# Fitting an antibody to an acidic patch on a carrier domain

Carboxylates and amides are comfortable in water, so an antibody that covers them has to replace the hydrogen bonds they give up. This site on a bacterial carrier domain-containing protein is rich in both, with small nonpolar patches in between.

Target: MTNEEITGKVQEIFRDVFQAPELVINPEMTANDVDKWDSLTHLTMIARVEEAFGFRFKLKEMVKMKNVGDMLIIINEKVNA

Starting antibody Fv: VH: QVQLQESGPGLVKPSETLSLTCTVSGFSLDNYNLHWVRQAPGKGLEWLGVIYKGGLTFYNTPFTSRLTISVDTSKNQFSLKLSSVTAADTAVYYCARRVGSSEDHWGQGTLVTVSS VL: EIVLTQSPDFQSVTPKEKVTITCRASQSVSRALHWYQQKPDQSPKLLIKHISELQSGIPSRFSGSGSGTDFTLTINSLEAEDAATYYCQQSLSSPLTFGQGTKLEIK

Modelled complex:
Amino acid sequence: MTNEEITGKVQEIFRDVFQAPELVINPEMTANDVDKWDSLTHLTMIARVEEAFGFRFKLKEMVKMKNVGDMLIIINEKVNA
Amino acid sequence: QVQLQESGPGLVKPSETLSLTCTVSGFSLDNYNLHWVRQAPGKGLEWLGVIYKGGLTFYNTPFTSRLTISVDTSKNQFSLKLSSVTAADTAVYYCARRVGSSEDHWGQGTLVTVSS
Amino acid sequence: EIVLTQSPDFQSVTPKEKVTITCRASQSVSRALHWYQQKPDQSPKLLIKHISELQSGIPSRFSGSGSGTDFTLTINSLEAEDAATYYCQQSLSSPLTFGQGTKLEIK
């Protein structure tokens, strides 16, 4: 699965979960950038990503995930391993 | 302390490839995010793209076919290549770390003129 | 892409006066709106991130406000050293975009 395919899937999840239909994700993006990104919607987004890519984030991965770029790297590692 | 320095040829002929290097120090290359931004003479700032750790790249839409951003961590260097240049690509080119964050750092910039 | 439109493009101002620069986004940028200062022949310098968070070393005469699509940079008592071009910048959506700039000159 290419980085473009991964990015596209994550972007659609973000648009839906955060109610931002025109959002184009970028690697620096954090919860501080997005009004609808709170602790509840974060968990919803994580679950949607896990479902879409067929894996579970480990606790240490969740703790170290600072931005969308970190998430995309972890997804790439999980799906192309 | 964080330092970024752009370097490359000041003059590039039309239709050729513009190549720049950003030499960096003062931060870990295990966790990098480096942006390229340009500014045409007398004009505003234009974001070109970013390279994020693991080699992940995002490019501004008009540049996706012409722009390559890369890194050589063994040399502490990031590179920009912009193919098929025209006079419209004449600008000061900046490399910058973590644009829009409290760790925001910019190089001094380097002027590239596209002319016959 | 999110277009940022600044007003005014240019302003000539007397020292000690209050200066207001506006930035209007073509769609909501949530809280991801930042302000840069660029002096002649220098690289841009981050003044304010996330609408109103003043960066370390930036004088308290600078402040930011706004929400959603409408944002304001204020300089409450202009100093001669504040002569520069000011840019708003959004980081909500790729591509990152800058406003066209507002040039301030001292009378």
């Amino acid at each position: 699965m290419t980085n473009e395919e991964i990015t596209g899937k994550v972007q659609e999840i973000f648009r839906d979960v955060f109610q931002a239909p025109e959002l184009v994700i970028n690697p620096e993006m954090t919860a501080n950038d997005v009004d609808k990104w709170d602790s509840l919607t974060h968990l919803t987004m994580i679950a949607r990503v896990e479902e879409a890519f067929g894996f579970r984030f480990k606790l240490k991965e969740m703790v170290k995930m600072k931005n969308v770029g970190d998430m995309l790297i972890i997804i790439n590692e999980k799906v192309n391993a | 302390q964080v330092q970024l320095q752009e370097s490359g040829p000041g003059l590039v002929k039309p239709s050729e490839t513009l190549s720049l290097t950003c030499t960096v120090s003062g931060f870990s290359l295990d966790n990098y995010n480096l942006h390229w931004v340009r500014q045409a003479p007398g004009k505003g700032l234009e974001w070109l793209g970013v390279i994020y750790k693991g080699g992940l790249t995002f490019y501004n839409t008009p540049f996706t076919s012409r722009l390559t951003i890369s890194v050589d961590t063994s040399k502490n260097q990031f590179s920009l290549k912009l193919s098929s240049v025209t006079a419209a690509d004449t600008a000061v080119y900046y490399c910058a770390r973590r644009v829009g964050s409290s760790e925001d750092h910019w190089g001094q910039g380097t002027l590239v003129t596209v002319s016959s | 892409e999110i277009v940022l439109t600044q007003s005014p493009d240019f302003q000539s101002v007397t020292p000690k006066e209050k200066v207001t620069i506006t930035c209007r986004a073509s769609q909501s940028v949530s809280r991801a709106l930042h302000w840069y200062q660029q002096k002649p022949d220098q690289s841009p310098k981050l003044l304010i991130k996330h609408i109103s968070e003043l960066q370390s070393g930036i004088p308290s005469r600078f402040s930011g406000s706004g929400s959603g699509t409408d944002f304001t940079l204020t300089i409450n008592s202009l100093e001669a050293e504040d002569a520069a071009t000011y840019y708003c910048q959004q980081s909500l959506s790729s591509p990152l975009t800058f406003g066209q700039g507002t040039k301030l000159e001292i009378k």

HC and LC denote the antibody's heavy and light chains, each numbered sequentially. Initially, the HC meets target P27, E28 and the stretch from N67 to L72, while the LC covers target L23, V24, N26 and N32 to V34.

All structures and binding effects here come from computation, not experiment. Each mutant is compared with the reference, the best design so far.

## CDR-H2 and the light-chain contacts

Problem: HC D30 has no steady target contact, while LC R31 hydrogen-bonds to the backbone of target N32. What do HC D30S and LC R31K do together?

Solution: Predicted affinity is about the same, and the reference stays. LC K31 rests against target N32 and D35, while target E28 trades its salt bridge with HC R98 for a hydrogen bond with HC H35.

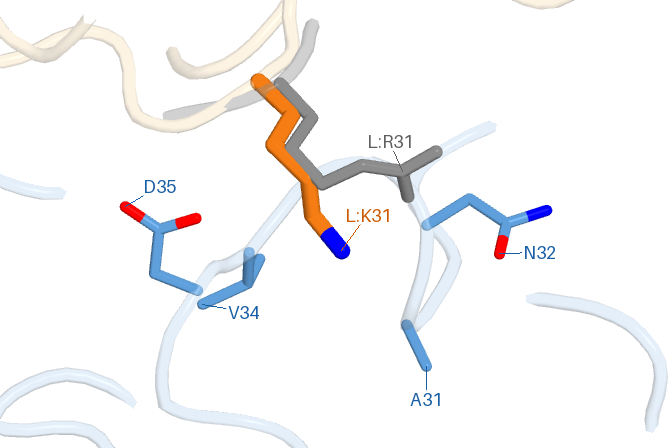
LC R31K near target A31, N32, V34 and D35, with the old side chain gray, the new one orange and the target blue. Only one of the repeated predictions is pictured each time, with dashes for its possible hydrogen bonds; the text counts only contacts that most of the models share.

Problem: HC Y52 lies against target P27, N67, G69 and D70, hydrogen-bonding to N67 and D70. LC S30 grazes target D33, V34 and D35. How does HC Y52R with LC S30Y fare?

Solution: The pair badly underperforms in silico, with no reliable binding pose. Losing the aromatic ring may matter, but the two effects cannot be separated.

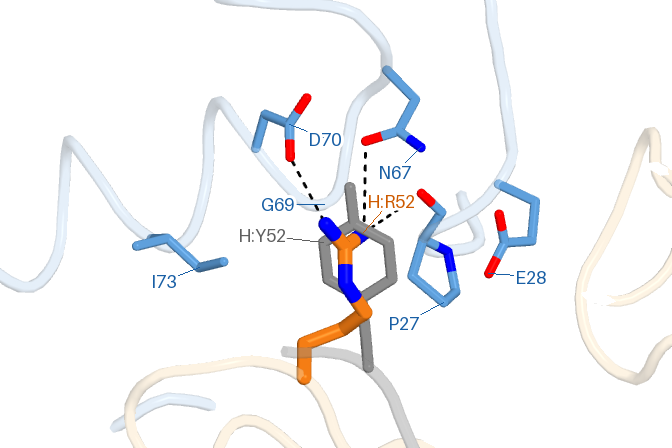
HC Y52R near target P27, N67, G69 and D70.

Problem: HC K53 forms a salt bridge with target D70. What follows from HC K53D?

Solution: This is expected to reduce affinity greatly. The antibody can no longer be placed reliably, probably because attraction to target D70 becomes repulsion between carboxylates.

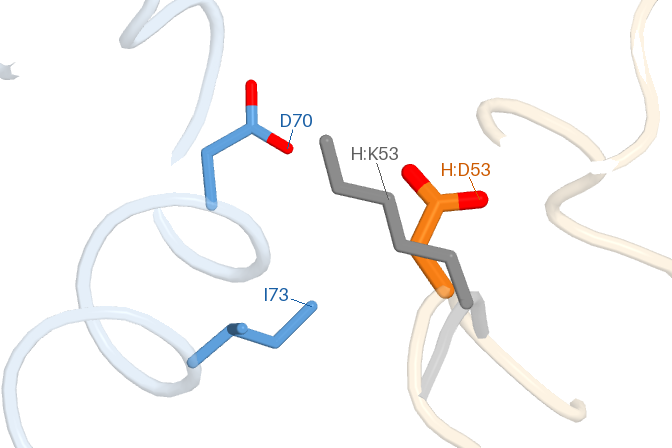
HC K53D beside target D70 and I73.

Problem: The LC S91 backbone hydrogen-bonds to target N26, and LC S93 to the backbone of target V24. What about LC S91R with LC S93L?

Solution: Predicted affinity falls sharply, and the pose becomes uncertain. Leucine lacks serine's hydroxyl and arginine may crowd the loop, so either could be responsible.

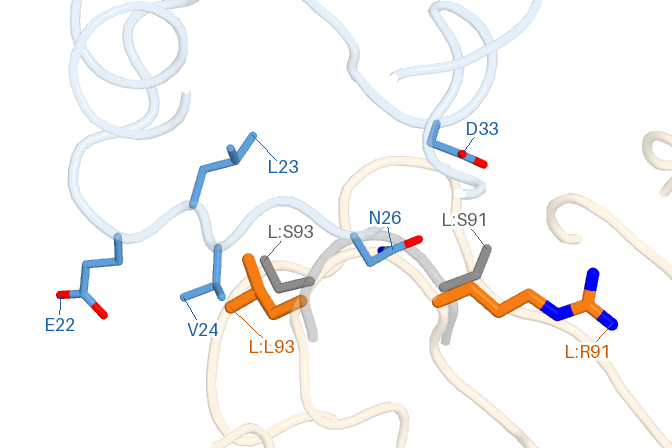
LC S91R and S93L near target L23, V24, N26 and D33.

Problem: LC S30 only brushes target D33, V34 and D35. How does LC S30K compare?

Solution: It underperforms in silico by a wide margin, leaving no dependable pose. Lysine looks complementary to these aspartates, so size or loop shape may matter more than charge here.

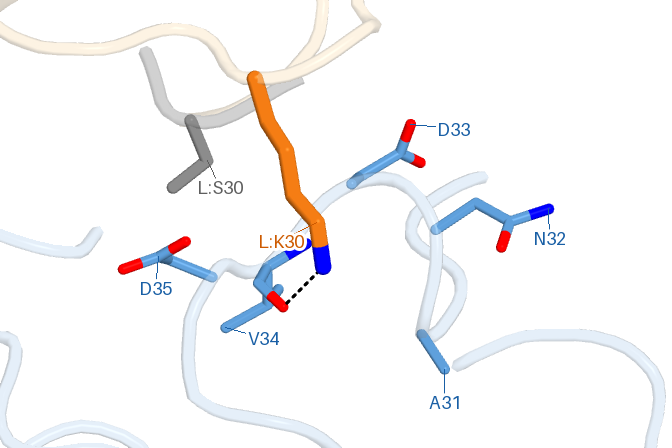
LC S30K alongside target A31 through D35.

Problem: LC A32 sits against target D33. What does LC A32N do?

Solution: A large loss of affinity is expected. No convincing complex emerges, perhaps because a space that fits a methyl group cannot take an amide.

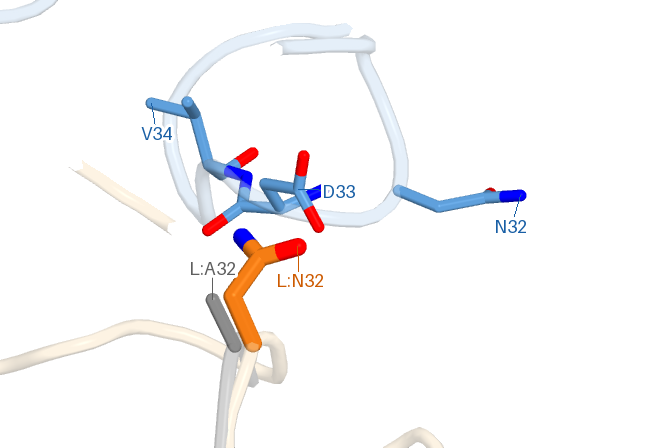
LC A32N laid onto the reference pose, near target N32, D33 and V34.

Problem: HC Y52 spans target P27, N67, G69 and D70, and LC S30 skims target D33 to D35. What if HC Y52R comes with LC S30N?

Solution: This too is expected to reduce affinity greatly, so the starting design remains the reference. The pose is unresolved. HC Y52R is a recurring suspect, but LC S30K shows that the other position is also sensitive.

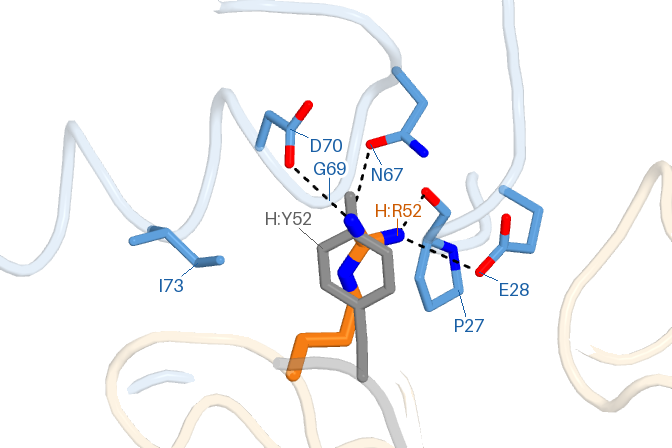
HC Y52R among target P27, E28, N67, D70 and I73.

## The rim: CDR-H3, CDR-H1 and CDR-L1

Problem: HC G100 has no lasting target contact, and LC R31 bonds to the backbone of target N32. What comes of HC G100D plus LC R31K?

Solution: The pair outperforms in silico and becomes the reference. HC D100 finds no steady partner, and LC K31 only grazes target N32. Target E28 gains a hydrogen bond from HC H35 and packing from HC Y52, but loses its HC R98 salt bridge. HC Y52 also stops packing against target D70. The benefit may be indirect, and neither mutation can claim it alone.

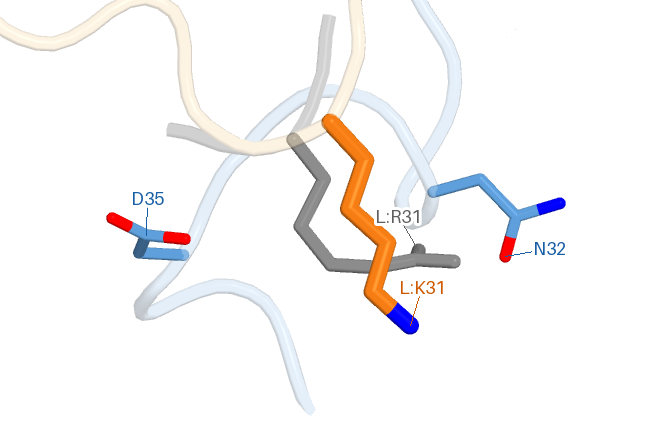
LC R31K beside target N32 and D35.

Problem: HC S102 makes no consistent contact with the target. Does HC S102G matter?

Solution: Predicted affinity is essentially unchanged, and serine stays. Glycine makes no steady contact either, suggesting that this side chain contributes little.

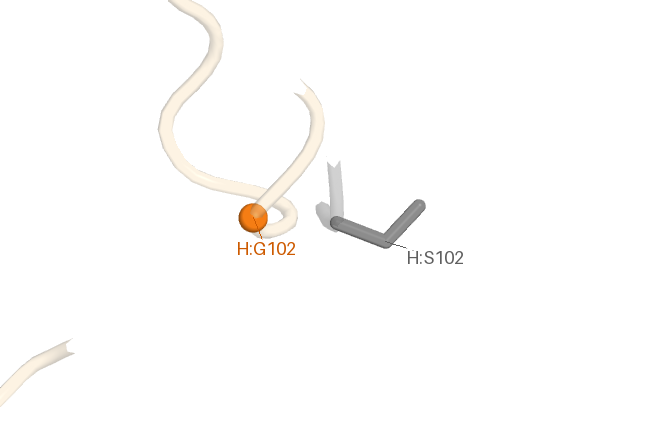
HC S102G, with no target residue close enough to draw.

Problem: HC D30 still lacks a steady target partner. What does HC D30S do alone?

Solution: It is expected to reduce affinity. Serine gains no contact, and HC Y52 loses its packing against target E28, possibly through a shift in neighboring loops. The earlier neutral pairing with LC R31K could therefore conceal opposing effects.

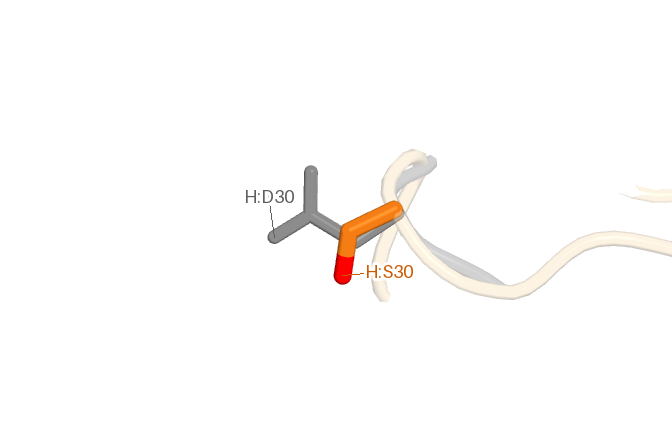
HC D30S, with no target residue within drawing range.

Problem: HC V99 has no stable contact with the target. How does HC V99D fare?

Solution: It underperforms this reference in silico and is set aside. The aspartate finds no partner, while HC Y52 loses packing with target N67 and I73, and HC K53 with target I73. The cost may be relayed through CDR-H2.

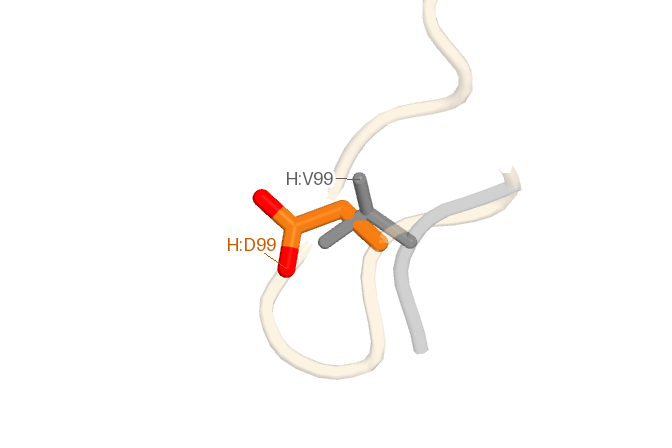
HC V99D, with no target residue near enough to show.

Problem: HC L29 also lacks steady target contact. What is the effect of HC L29I?

Solution: The mutation is expected to enhance affinity and joins the reference. Isoleucine stays off the target, but HC N33 gains packing with target P27, and HC Y52 with target D70. Hydrogen bonds from HC N33 to target E28 and HC Y52 to target N67 disappear, as does that tyrosine's packing with target E28. HC K53 also nears the like-charged target K66. These mixed changes do not clearly explain the gain.

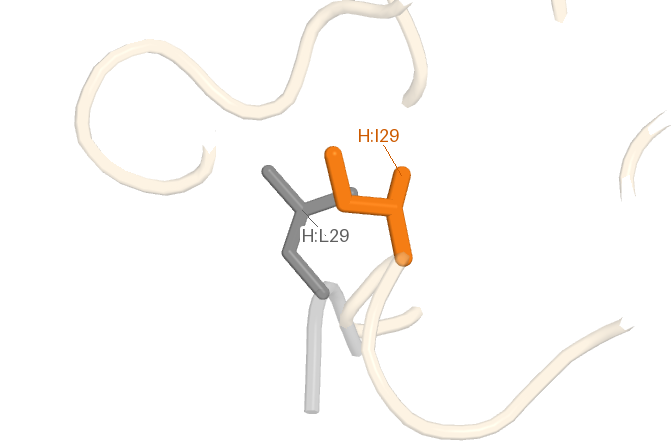
HC L29I, with no target residue close enough to appear.

## Around target D70 and E28

Problem: HC Y52 touches target P27, N67, G69 and D70, hydrogen-bonding to D70. What happens with HC Y52L?

Solution: Predicted affinity drops steeply. Leucine reaches only target P27 and G69, and HC N33 and V50 lose their packing with that proline. Hydrophobic bulk alone seems a poor substitute for tyrosine's flat ring and hydroxyl.

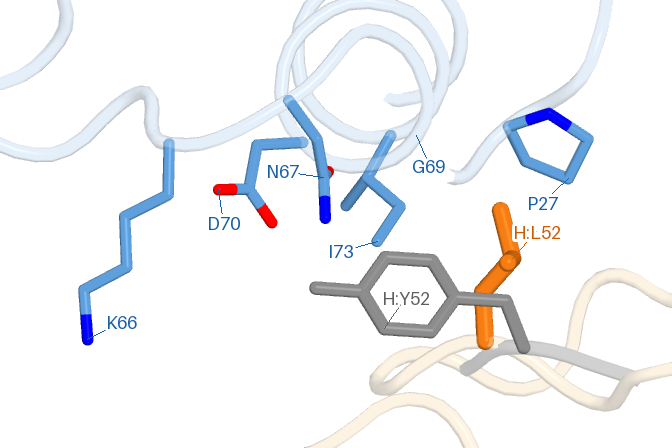
HC Y52L near target P27, N67, G69 and D70.

Problem: HC G55 holds no steady target contact. What does HC G55I bring?

Solution: The mutant heavily underperforms in silico, although isoleucine now meets target I73. HC N33 loses packing with target P27, and HC D100 with target T30. Glycine permits backbone angles that branched residues resist, so loop strain is a plausible cause.

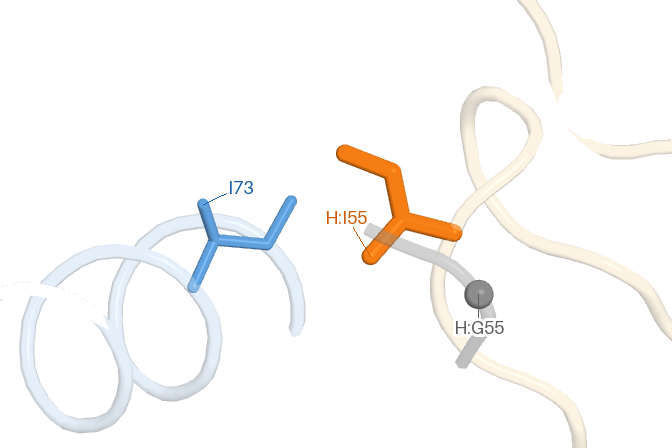
HC G55I beside target I73.

Problem: LC L96 makes only glancing contact with target N26 and E28. How does LC L96K perform?

Solution: It is expected to reduce affinity greatly, despite a new salt bridge to target E28. HC N33 loses packing with target P27, and HC K53 with target I73. Stripping water from lysine here may cost more than the ion pair repays.

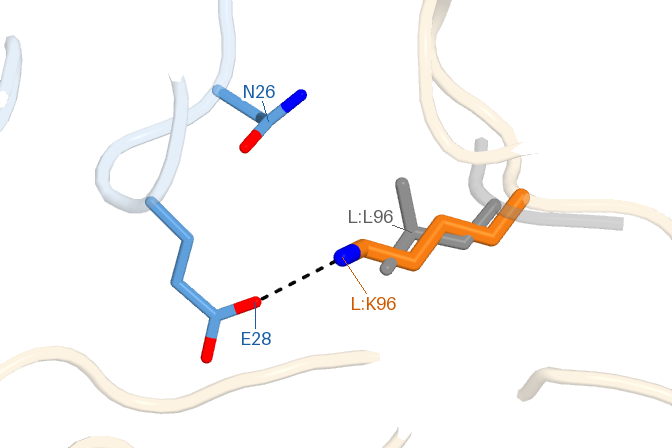
LC L96K near target N26 and E28.

Problem: HC V99 remains without a steady target contact. What does HC V99D do in the reference carrying HC I29?

Solution: Here it outperforms in silico and is carried forward. The aspartate still has no steady partner, but HC K53 is no longer close to target K66, which may relieve repulsion. Only HC L29I distinguishes the two backgrounds, so the outcome appears to depend on that residue.

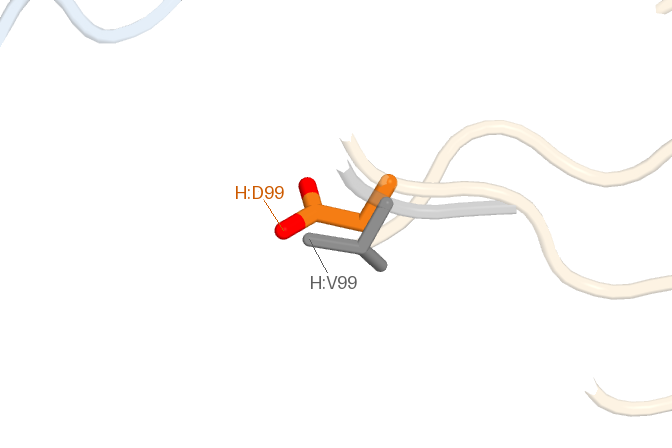
HC V99D, with no target residue in drawing range.

Problem: In this reference, HC R98 forms a salt bridge with target E28. What results from HC R98L?

Solution: A steep fall in affinity is predicted, with no trustworthy pose. Leucine probably leaves the target carboxylate without a compensating charge.

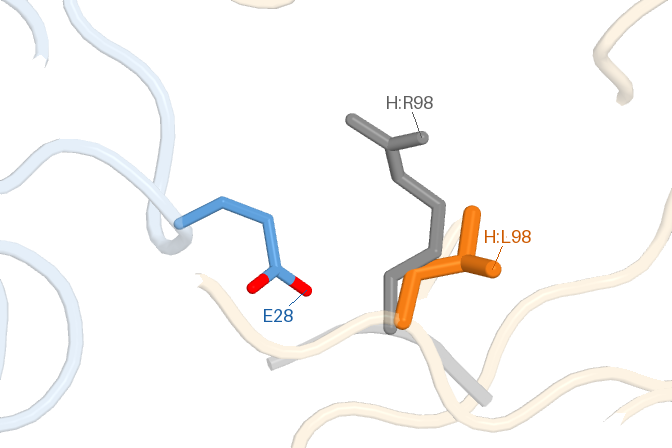
HC R98L beside target E28.

Problem: What if the same arginine, paired with target E28, takes the polar mutation HC R98N?

Solution: It also underperforms severely in silico. Asparagine scarcely reaches target E28, and HC D100 loses its contacts with target T30 and N32. Both replacements suggest a need for arginine's length and positive charge.

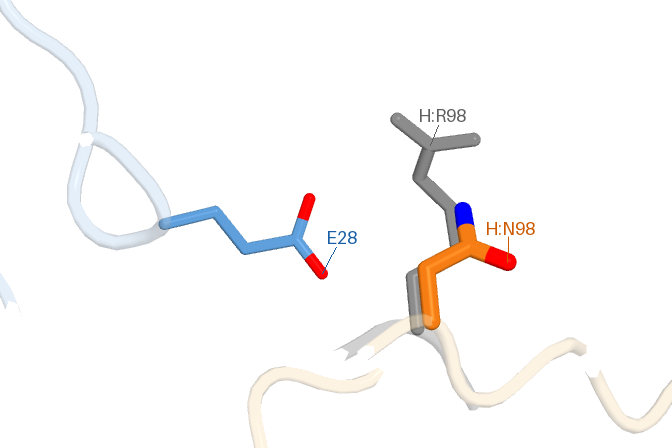
HC R98N beside target E28.

## The whole interface

The best design carries HC L29I, HC V99D, HC G100D and LC R31K. It far outperforms the start in silico, with a confidently modelled interface.

Final Fv: VH: QVQLQESGPGLVKPSETLSLTCTVSGFSIDNYNLHWVRQAPGKGLEWLGVIYKGGLTFYNTPFTSRLTISVDTSKNQFSLKLSSVTAADTAVYYCARRDDSSEDHWGQGTLVTVSS VL: EIVLTQSPDFQSVTPKEKVTITCRASQSVSKALHWYQQKPDQSPKLLIKHISELQSGIPSRFSGSGSGTDFTLTINSLEAEDAATYYCQQSLSSPLTFGQGTKLEIK

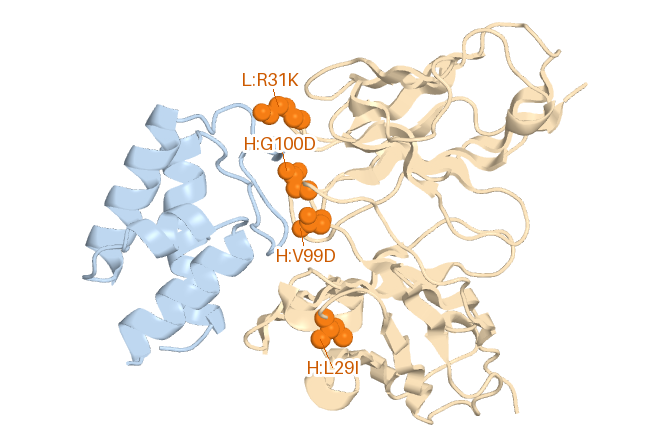
The final complex, with the target pale blue, the antibody pale orange and side chains that differ from the start as orange spheres.

The predictions favor precisely placed positive charges: HC K53 for target D70 and HC R98 for target E28, which also hydrogen-bonds with HC H35. They favor tyrosine at HC 52, lying along target N67, G69, D70 and I73 and bonding to D70. Nearby, nonpolar HC V50 and F58 cover target P27, and HC L56 covers target L72 and I73.

On the LC, small residues at 30 and 32 appear to suit target D33 to D35, while S91, S93 and S94 hydrogen-bond with target N26 or V24, largely through backbone atoms. In the final model, LC K31 lies along target A31 to D35, and HC D100 hydrogen-bonds to target N32 despite the nearby negative charge of target D33.

The predictions argue against removing either positive anchor, replacing HC Y52, enlarging HC G55, LC S30 or LC A32, or adding lysine simply because an acid is near. They favor keeping the central contacts and adjusting the surrounding loops, with each mutation judged in the background that will carry it.